Reading the interface of a minibinder against secondary thiamine-phosphate synthase enzyme

The target is secondary thiamine-phosphate synthase enzyme: MQYACYQKKIVLKGRKRGVYLVTAEIMAQARDLIQSIRTGVCFLFLMHTSASLSINENADPTVREDMNSIMHNLVPDSSNYRHNYEGDDDMPAHALSTLAGCSLTIPISGGTLALGTWQGIHLLEYRHFGGDREIMVTVQGAAAK

The starting binder is: GKEKLRYFALYYVREAEKALNEGDFENGFLYIVEAAELLADYLKNQGMTNPKIDRVYELFYDVGKSGGDPDYVIKLYKALVEYAESVLDQVDN

In silico complex, binder last:
């Protein structure tokens, strides 16, 4: 059994505020790394402070619509924060990023992400104009052939 | 289960068709991706495969290389419909 560890930075295209299913976009850029591992782990680290990653439902689009509404009702845009240089949506995005997190650990099995039937990877984009989002992908485990 | 798969896979197929009929090939492509992934993920978790996915993946690649050429997105949609029908029939049996 040979241990392997590989790493690659990938880029999710810029999107307006919303919650998005991004499993395909991640796999399109990271499949080669993930396929190199028979059994192991995939770490996704979002290299930003104003967005989040989560594992959530991949089927019903209203889950993403509702999540977007819930998150912004929880921490609304406001001009009243001391950190307001970059706009009314920036400090709320920082707070939501802290609450929801910026990293995922996903098992790899048989060279694929071991997600349950209804699980996908969500990007929570809290900013109206956040731009492209970079993810550092690290895979490690028992090497595939 | 399979009823949830059918409901949401067909939802995305219909939204893709609607987007393409309106000339919105960017959103049409996104709905195609969501439908294809939902179907493929379901089969994977059932320990099942369906060979029609190969044509869908081939056309995903072609769309990417063409910069989103509408003719390729339309071909991809047709392949998705065939794949979806095949998968839904497979899981019902």
């Amino acid at each position: 059994m040979q241990y392997a560890c590989y790493q690659k930075k990938i880029v999710l295209k810029g999107r307006k505020r919303g919650v998005y299913l991004v499993t395909a976009e991640i796999m399109a850029q990271a499949r080669d790394l993930i396929q190199s591992i028979r059994t192991g782990v995939c770490f996704l680290f979002l290299m930003h402070t104003s967005a989040s990653l989560s594992i959530n439902e991949n089927a019903d689009p209203t889950v993403r619509e509702d999540m977007n509404s819930i998150m912004h009702n929880l921490v609304p845009d406001s001009s009243n924060y001391r950190h307001n240089y970059e706009g009314d949506d920036d400090m709320p995005a920082h707070a939501l990023s802290t609450l929801a997190g910026c990293s995922l650990t996903i098992p790899i099995s048989g060279g694929t992400l071991a997600l349950g039937t209804w699980q996908g990877i969500h990007l929570l984009e809290y900013r109206h104009f956040g731009g492209d989002r970079e993810i550092m992908v690290t895979v490690q485990g028992a090497a595939a052939k | 289960g399979k009823e949830k798969l059918r409901y949401f896979a067909l939802y995305y197929v219909r939204e893709a068709e609607k987007a393409l009929n309106e000339g919105d090939f960017e959103n049409g492509f996104l709905y195609i991706v969501e439908a294809a992934e939902l179907l493929a993920d379901y089969l994977k978790n059932q320990g099942m495969t369906n060979p029609k996915i190969d044509r869908v993946y081939e056309l995903f690649y072609d769309v990417g290389k063409s910069g989103g050429d509408p003719d390729y997105v339309i071909k991809l949609y047709k392949a998705l419909v065939e794949y979806a029908e095949s998968v839904l029939d497979q899981v019902d049996n």

All structures and outcomes here are computed predictions, not laboratory measurements.

1. The first variant combines V33I, E37I and K44E on the binder's helix 2. V33 grazes target A24, E37 rests against it, and K44 hydrogen-bonds to the backbone of target L113. Predicted binding is much weaker than for the starting design, and no reliable bound structure emerges. Glutamate cannot donate the hydrogen bond that lysine does, and isoleucine removes the charge at 37, but the three effects cannot be separated.

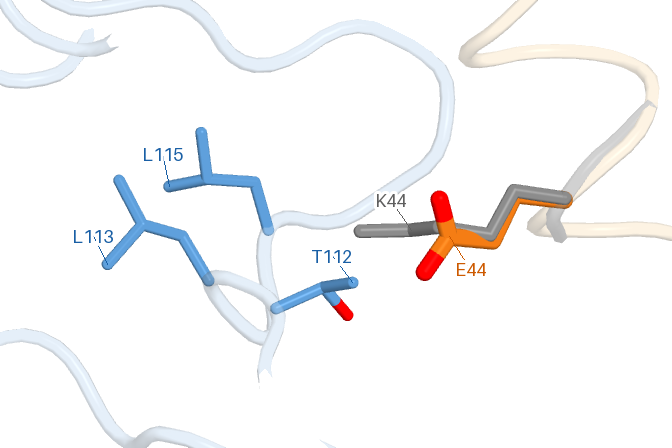
Binder mutation K44E beside target T112, L113 and L115, with the old side chain gray, the new one orange and target residues blue. Throughout, dashed lines are the polar contacts of just the one model drawn; the description keeps to bonds found in a majority of the models.

2. F8Y adds a hydroxyl to a helix 1 ring that lies against target A59, D60 and P61. This is expected to reduce affinity sharply, and the binder's placement becomes uncertain. The target loop may leave no room for the hydroxyl, or bury it without a hydrogen-bonding partner.

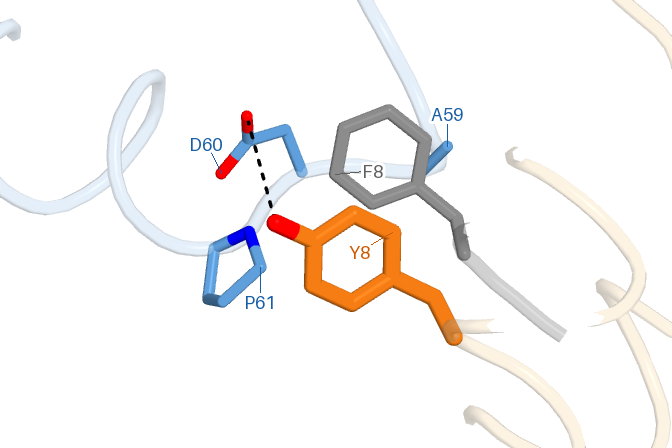
F8Y is shown with target A59, D60 and P61.

3. N45V replaces a helix 2 asparagine that hydrogen-bonds to the backbone of target L115 and touches target G116 and T117. Predicted binding is weaker, so the starting design stays. Valine's contacts cannot be assigned with confidence, but its side chain forms no hydrogen bonds, which suggests that this stretch of target backbone prefers a polar partner.

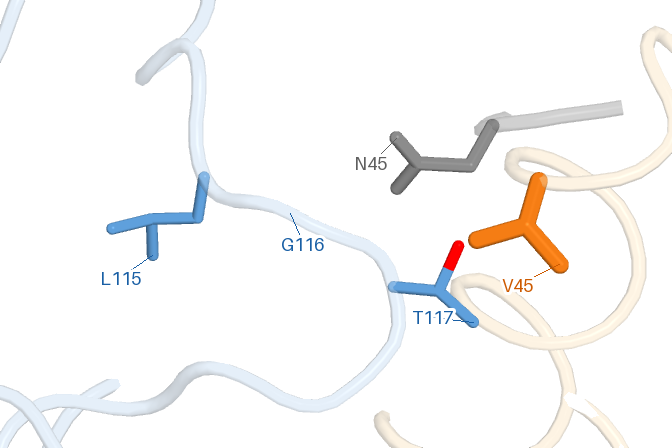
N45V appears beside target L115, G116 and T117.

4. E34D shortens a helix 2 acid that forms a salt bridge with target R64. Predicted binding is stronger, and this variant becomes the best design so far. Aspartate keeps the bridge, while binder E37 gains contact with target L21 and binder D41 gains a hydrogen bond to target N58. Holding the same charge on a shorter side chain may let the helix settle more snugly.

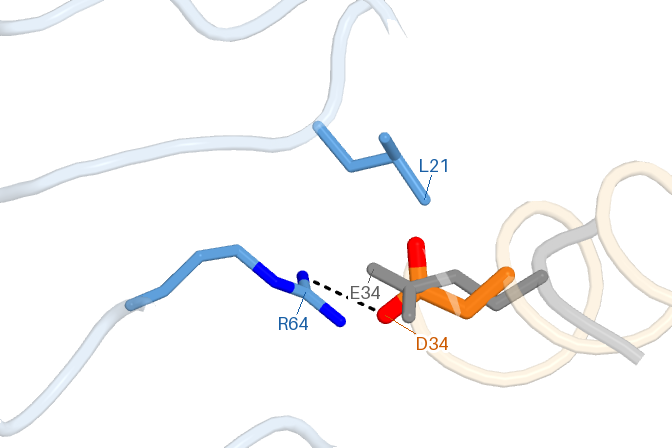
E34D is drawn with target L21 and R64.

5. K4R and E37I are added to the design carrying D34. On helix 1, K4 forms a salt bridge with target E57 and leans on target W118. Binder E37 touches target L21 and T23, hydrogen-bonding to the latter. The pair is expected to reduce affinity greatly, and no dependable complex is modelled. Arginine preserves a charge, whereas isoleucine cannot keep the hydrogen bond, making E37I the likelier cause on chemical grounds.

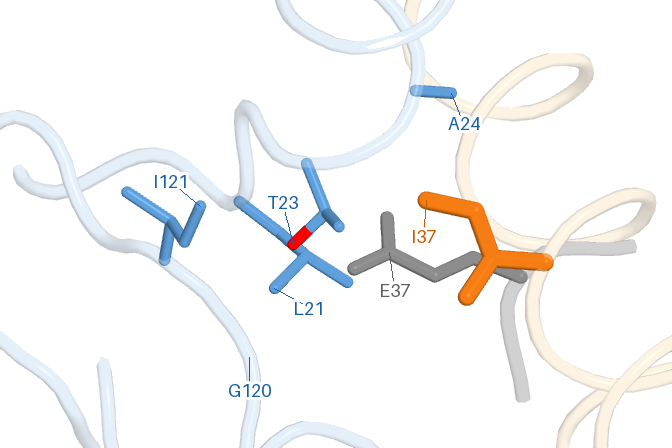
E37I is shown near target L21, T23 and A24.

6. F8L changes the ring that meets target A59, D60 and P61, while F60W enlarges a helix 3 residue that only brushes target A24. Predicted binding is far weaker, with no well-defined docking arrangement. Together with F8Y, this hints that the target loop suits the flat, nonpolar shape of phenylalanine, although the added tryptophan could also be responsible.

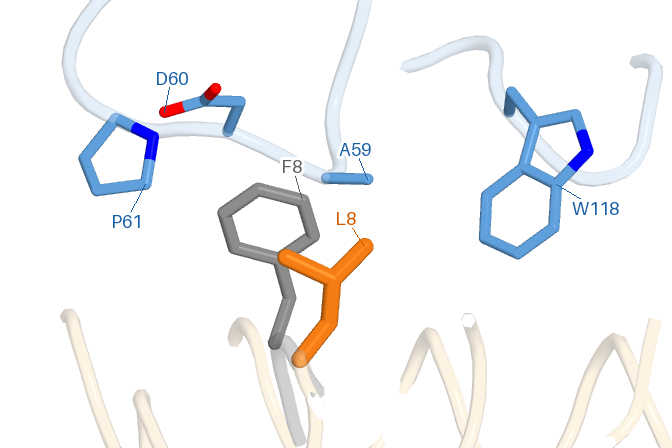
F8L appears with target A59, D60, P61 and W118.

7. D41Y and F60Q come together. D41, on helix 2, hydrogen-bonds to target N58, and F60 has only its glancing contact with target A24. A large loss of affinity is predicted, and the new side chains cannot be placed reliably against the target. A tyrosine ring may crowd the space that a small aspartate occupies, but neither mutation is tested alone.

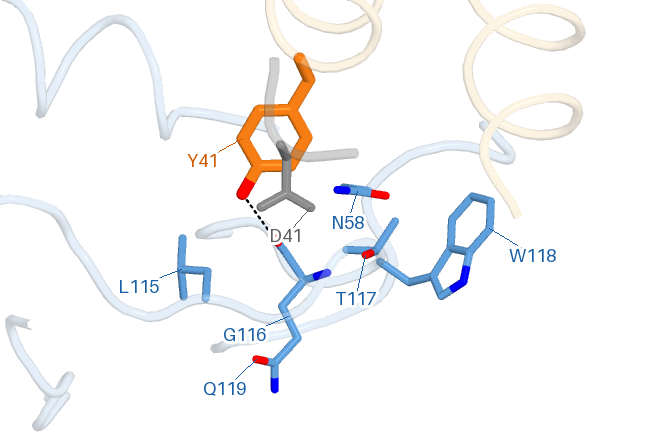
D41Y is drawn with target N58 and residues L115 to Q119.

8. K4R is now paired with T49S. K4 contacts target E57 and W118, while T49 sits in a binder loop with no lasting target contact. Predicted binding is essentially unchanged, and neither mutation is kept. Arginine reproduces both the salt bridge and the packing, and serine remains uninvolved. Either long, positive side chain seems to serve at position 4, which strengthens the case against E37I in variant 5.

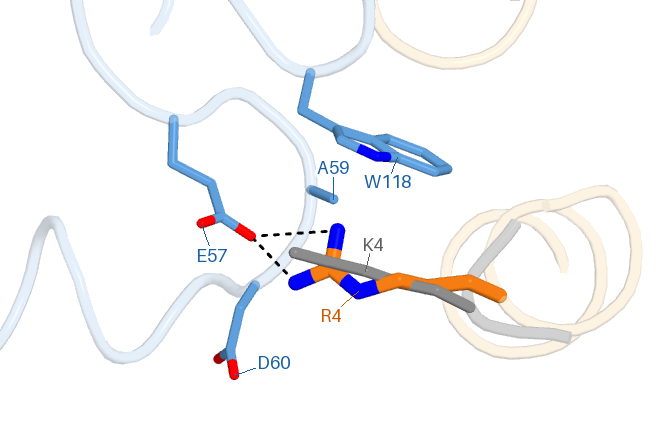
K4R is shown beside target E57, A59, D60 and W118.

9. E26F, E37N and L38Y all fall on helix 2. E26 has no persistent target partner, E37 engages target L21 and T23, and L38 nestles against target N58, A59 and W118. Together they are expected to reduce affinity severely, leaving the binding geometry unresolved. Asparagine may be too short to replace glutamate, and tyrosine too bulky to replace leucine, though the individual costs are unknown.

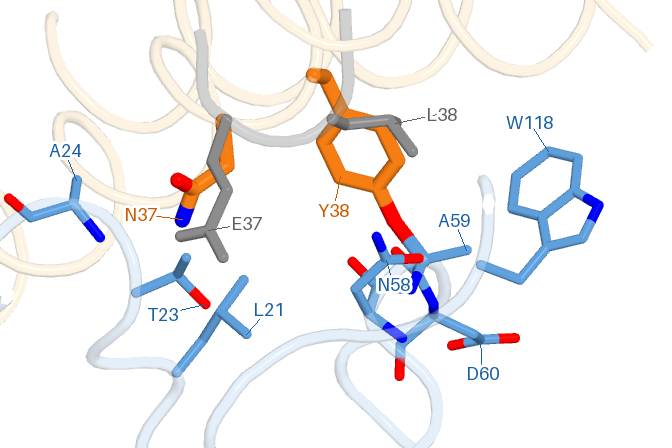
E37N and L38Y appear with target L21, T23, N58, A59 and W118.

10. E37K alone reverses the charge of the residue that lies against target L21 and hydrogen-bonds to target T23. Predicted binding is much weaker, and no convincing complex results. Lysine's side chain can donate hydrogen bonds but cannot accept them. A need for an acceptor with glutamate's reach, and perhaps its charge, would also fit the isoleucine and asparagine variants.

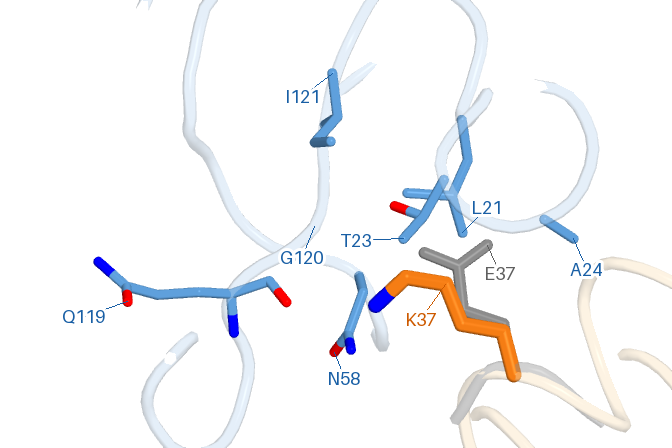
E37K is drawn near target L21, T23, A24 and N58.

11. L38A trims the leucine that meets target N58, A59 and W118 to a methyl group. Predicted affinity falls steeply, so the E34D variant remains the best design so far. Alanine makes no stable contact, and binder Y11, Y42 and N45 lose interactions with target P61, W118 and L115, respectively. New contacts appear elsewhere, including binder L5 with target W118 and binder F29 with target E25. The binder seems to shift when leucine's nonpolar bulk no longer seats it.

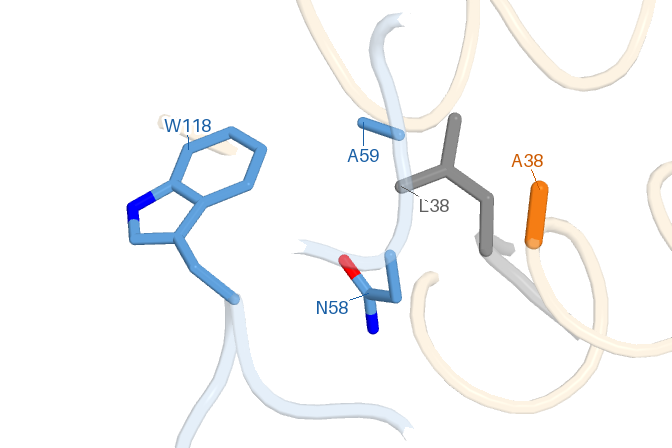
L38A is shown with target N58, A59 and W118.

12. V33M and D41Q lengthen two helix 2 side chains. V33 scarcely reaches target A24, and D41 hydrogen-bonds to target N58. The combination is expected to enhance affinity, and both mutations join D34 in the best design so far. Methionine lies against target A24 and E25, and glutamine against target T117. Binder L30 now touches target Y20 and binder D54 forms a salt bridge with target R31. Binder N45 moves its hydrogen bond from target L115 to T117, while binder L38 and Y42 lose target W118. Fuller contact with the target helix spanning A24 to R31 may explain the gain, but neither mutation can be credited alone.

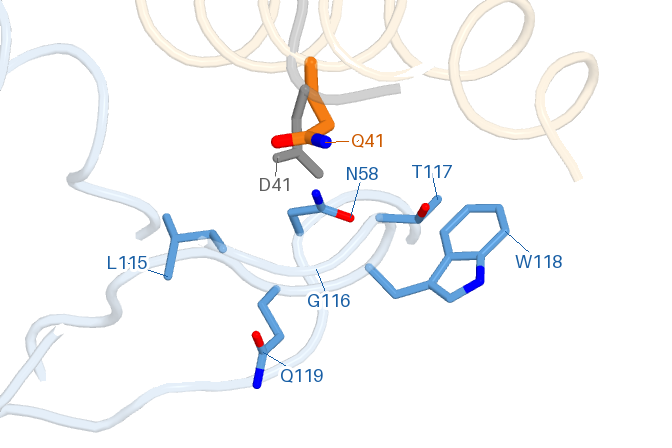
D41Q appears beside target N58, G116, T117 and Q119.

13. Q41N shortens the amide side chain resting on target T117. Predicted binding stays about level, so Q41 is retained. Asparagine hydrogen-bonds to the backbone of target G116 and T117, and binder L38 and Y42 regain target W118. However, binder L30 leaves target Y20, binder N45 loses its hydrogen bond to target T117, and the bridge from binder D54 to target R31 breaks. These gains and losses plausibly cancel.

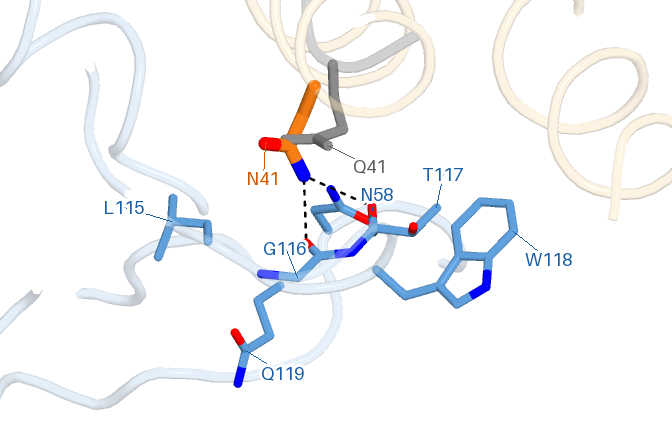
Q41N is drawn with target G116, T117 and W118.

14. Y12F and L38Y remove one tyrosine and introduce another. On helix 1, Y12 lies against target P61 and hydrogen-bonds to target R64 and the A59 backbone, while binder L38 touches target N58 and A59. Predicted binding is far weaker. F12 only skims the target, and although Y38 reaches target N58, A59 and W118, binder D34 loses its salt bridge with target R64. Binder L30 and Q41 also lose contacts, while binder E26 pairs with target K13. The missing hydroxyl, the larger ring at 38, or both may disturb the polar network around target R64.

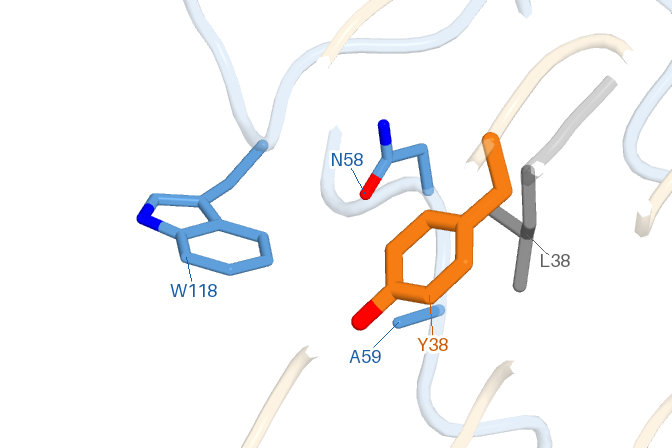
L38Y is shown against target N58, A59 and W118.

15. Q41N is combined with F60I and G64L on helix 3. In the best design so far, Q41 touches target T117, F60 lies against target E25, A28 and Q29, and G64 has no regular partner. Predicted binding is much stronger, and all three are carried forward. N41 hydrogen-bonds to the backbone of target G116, T117 and Q119, I60 meets target A28, and L64 covers target E25 and Q29. Binder E37 and L38 also regain target A24 and W118, respectively, though binder N45 and Y61 give up hydrogen bonds. Since Q41N alone is neutral, the gain probably requires one or both helix 3 mutations, which spread nonpolar packing along the target helix and may cooperate with N41.

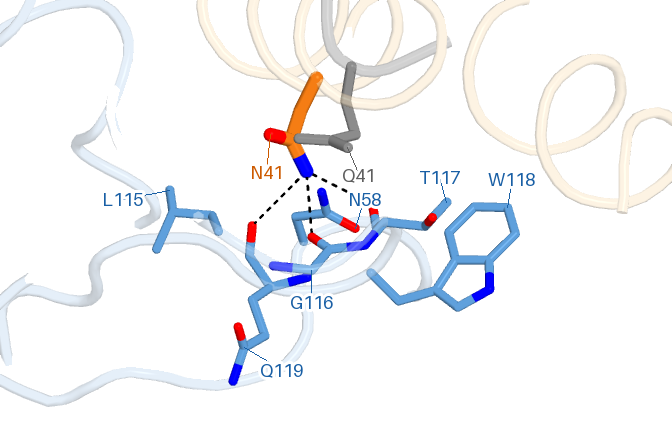
Q41N appears with target N58, G116, T117 and Q119.

16. L39M on helix 2 and K78Y on helix 4 alter residues with no sustained target contact. Expected affinity is about the same, and neither is kept. The replacements do not engage the target either, which probably explains their lack of effect.

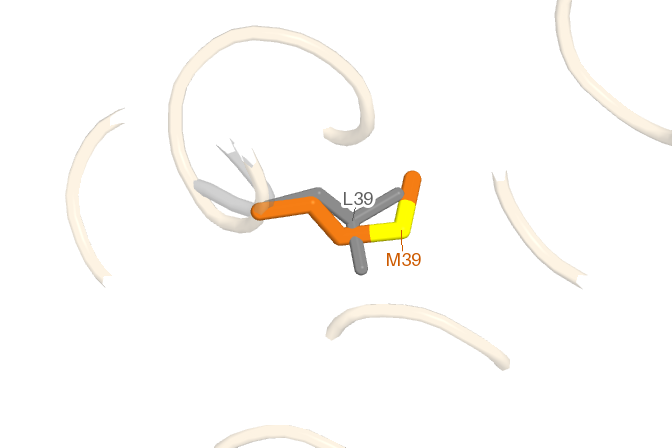
L39M is shown with no target residue close enough to draw.

The best design overall is variant 15, which carries V33M, E34D, D41N, F60I and G64L and is predicted to bind much more strongly than the start. Its sequence is: GKEKLRYFALYYVREAEKALNEGDFENGFLYIMDAAELLANYLKNQGMTNPKIDRVYELIYDVLKSGGDPDYVIKLYKALVEYAESVLDQVDN

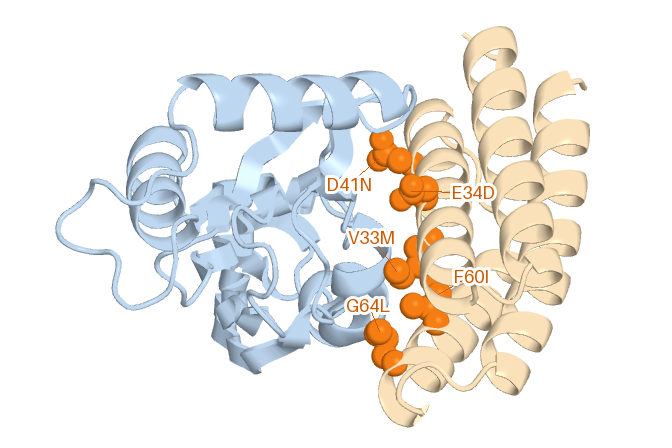
The whole final complex has the target in pale blue and the binder in pale orange, with side chains that differ from the start as orange spheres.

On helix 1, the predictions favor a binder with phenylalanine at 8 and, less certainly, tyrosine at 12 against the target surface around A59, P61 and R64. Position 4 accepts lysine or arginine opposite target E57 and W118.

On helix 2, they favor a short acid at 34 for target R64, glutamate at 37 to accept hydrogen bonds from target T23 and the nearby backbone, and leucine at 38 against target N58, A59 and W118. Polar donors at binder 41, 44 and 45 suit the target backbone between L113 and Q119. Nonpolar side chains at binder 33, 60 and 64 suit the target helix from A24 to Q29, although that evidence comes from combined mutations.

The predictions argue most directly against adding a hydroxyl at binder position 8, reversing the charge at 37, shrinking 38 to alanine or putting valine at 45. Tyrosine at 38 or 41 and an acid at 44 also look unfavorable, but appear only alongside other changes.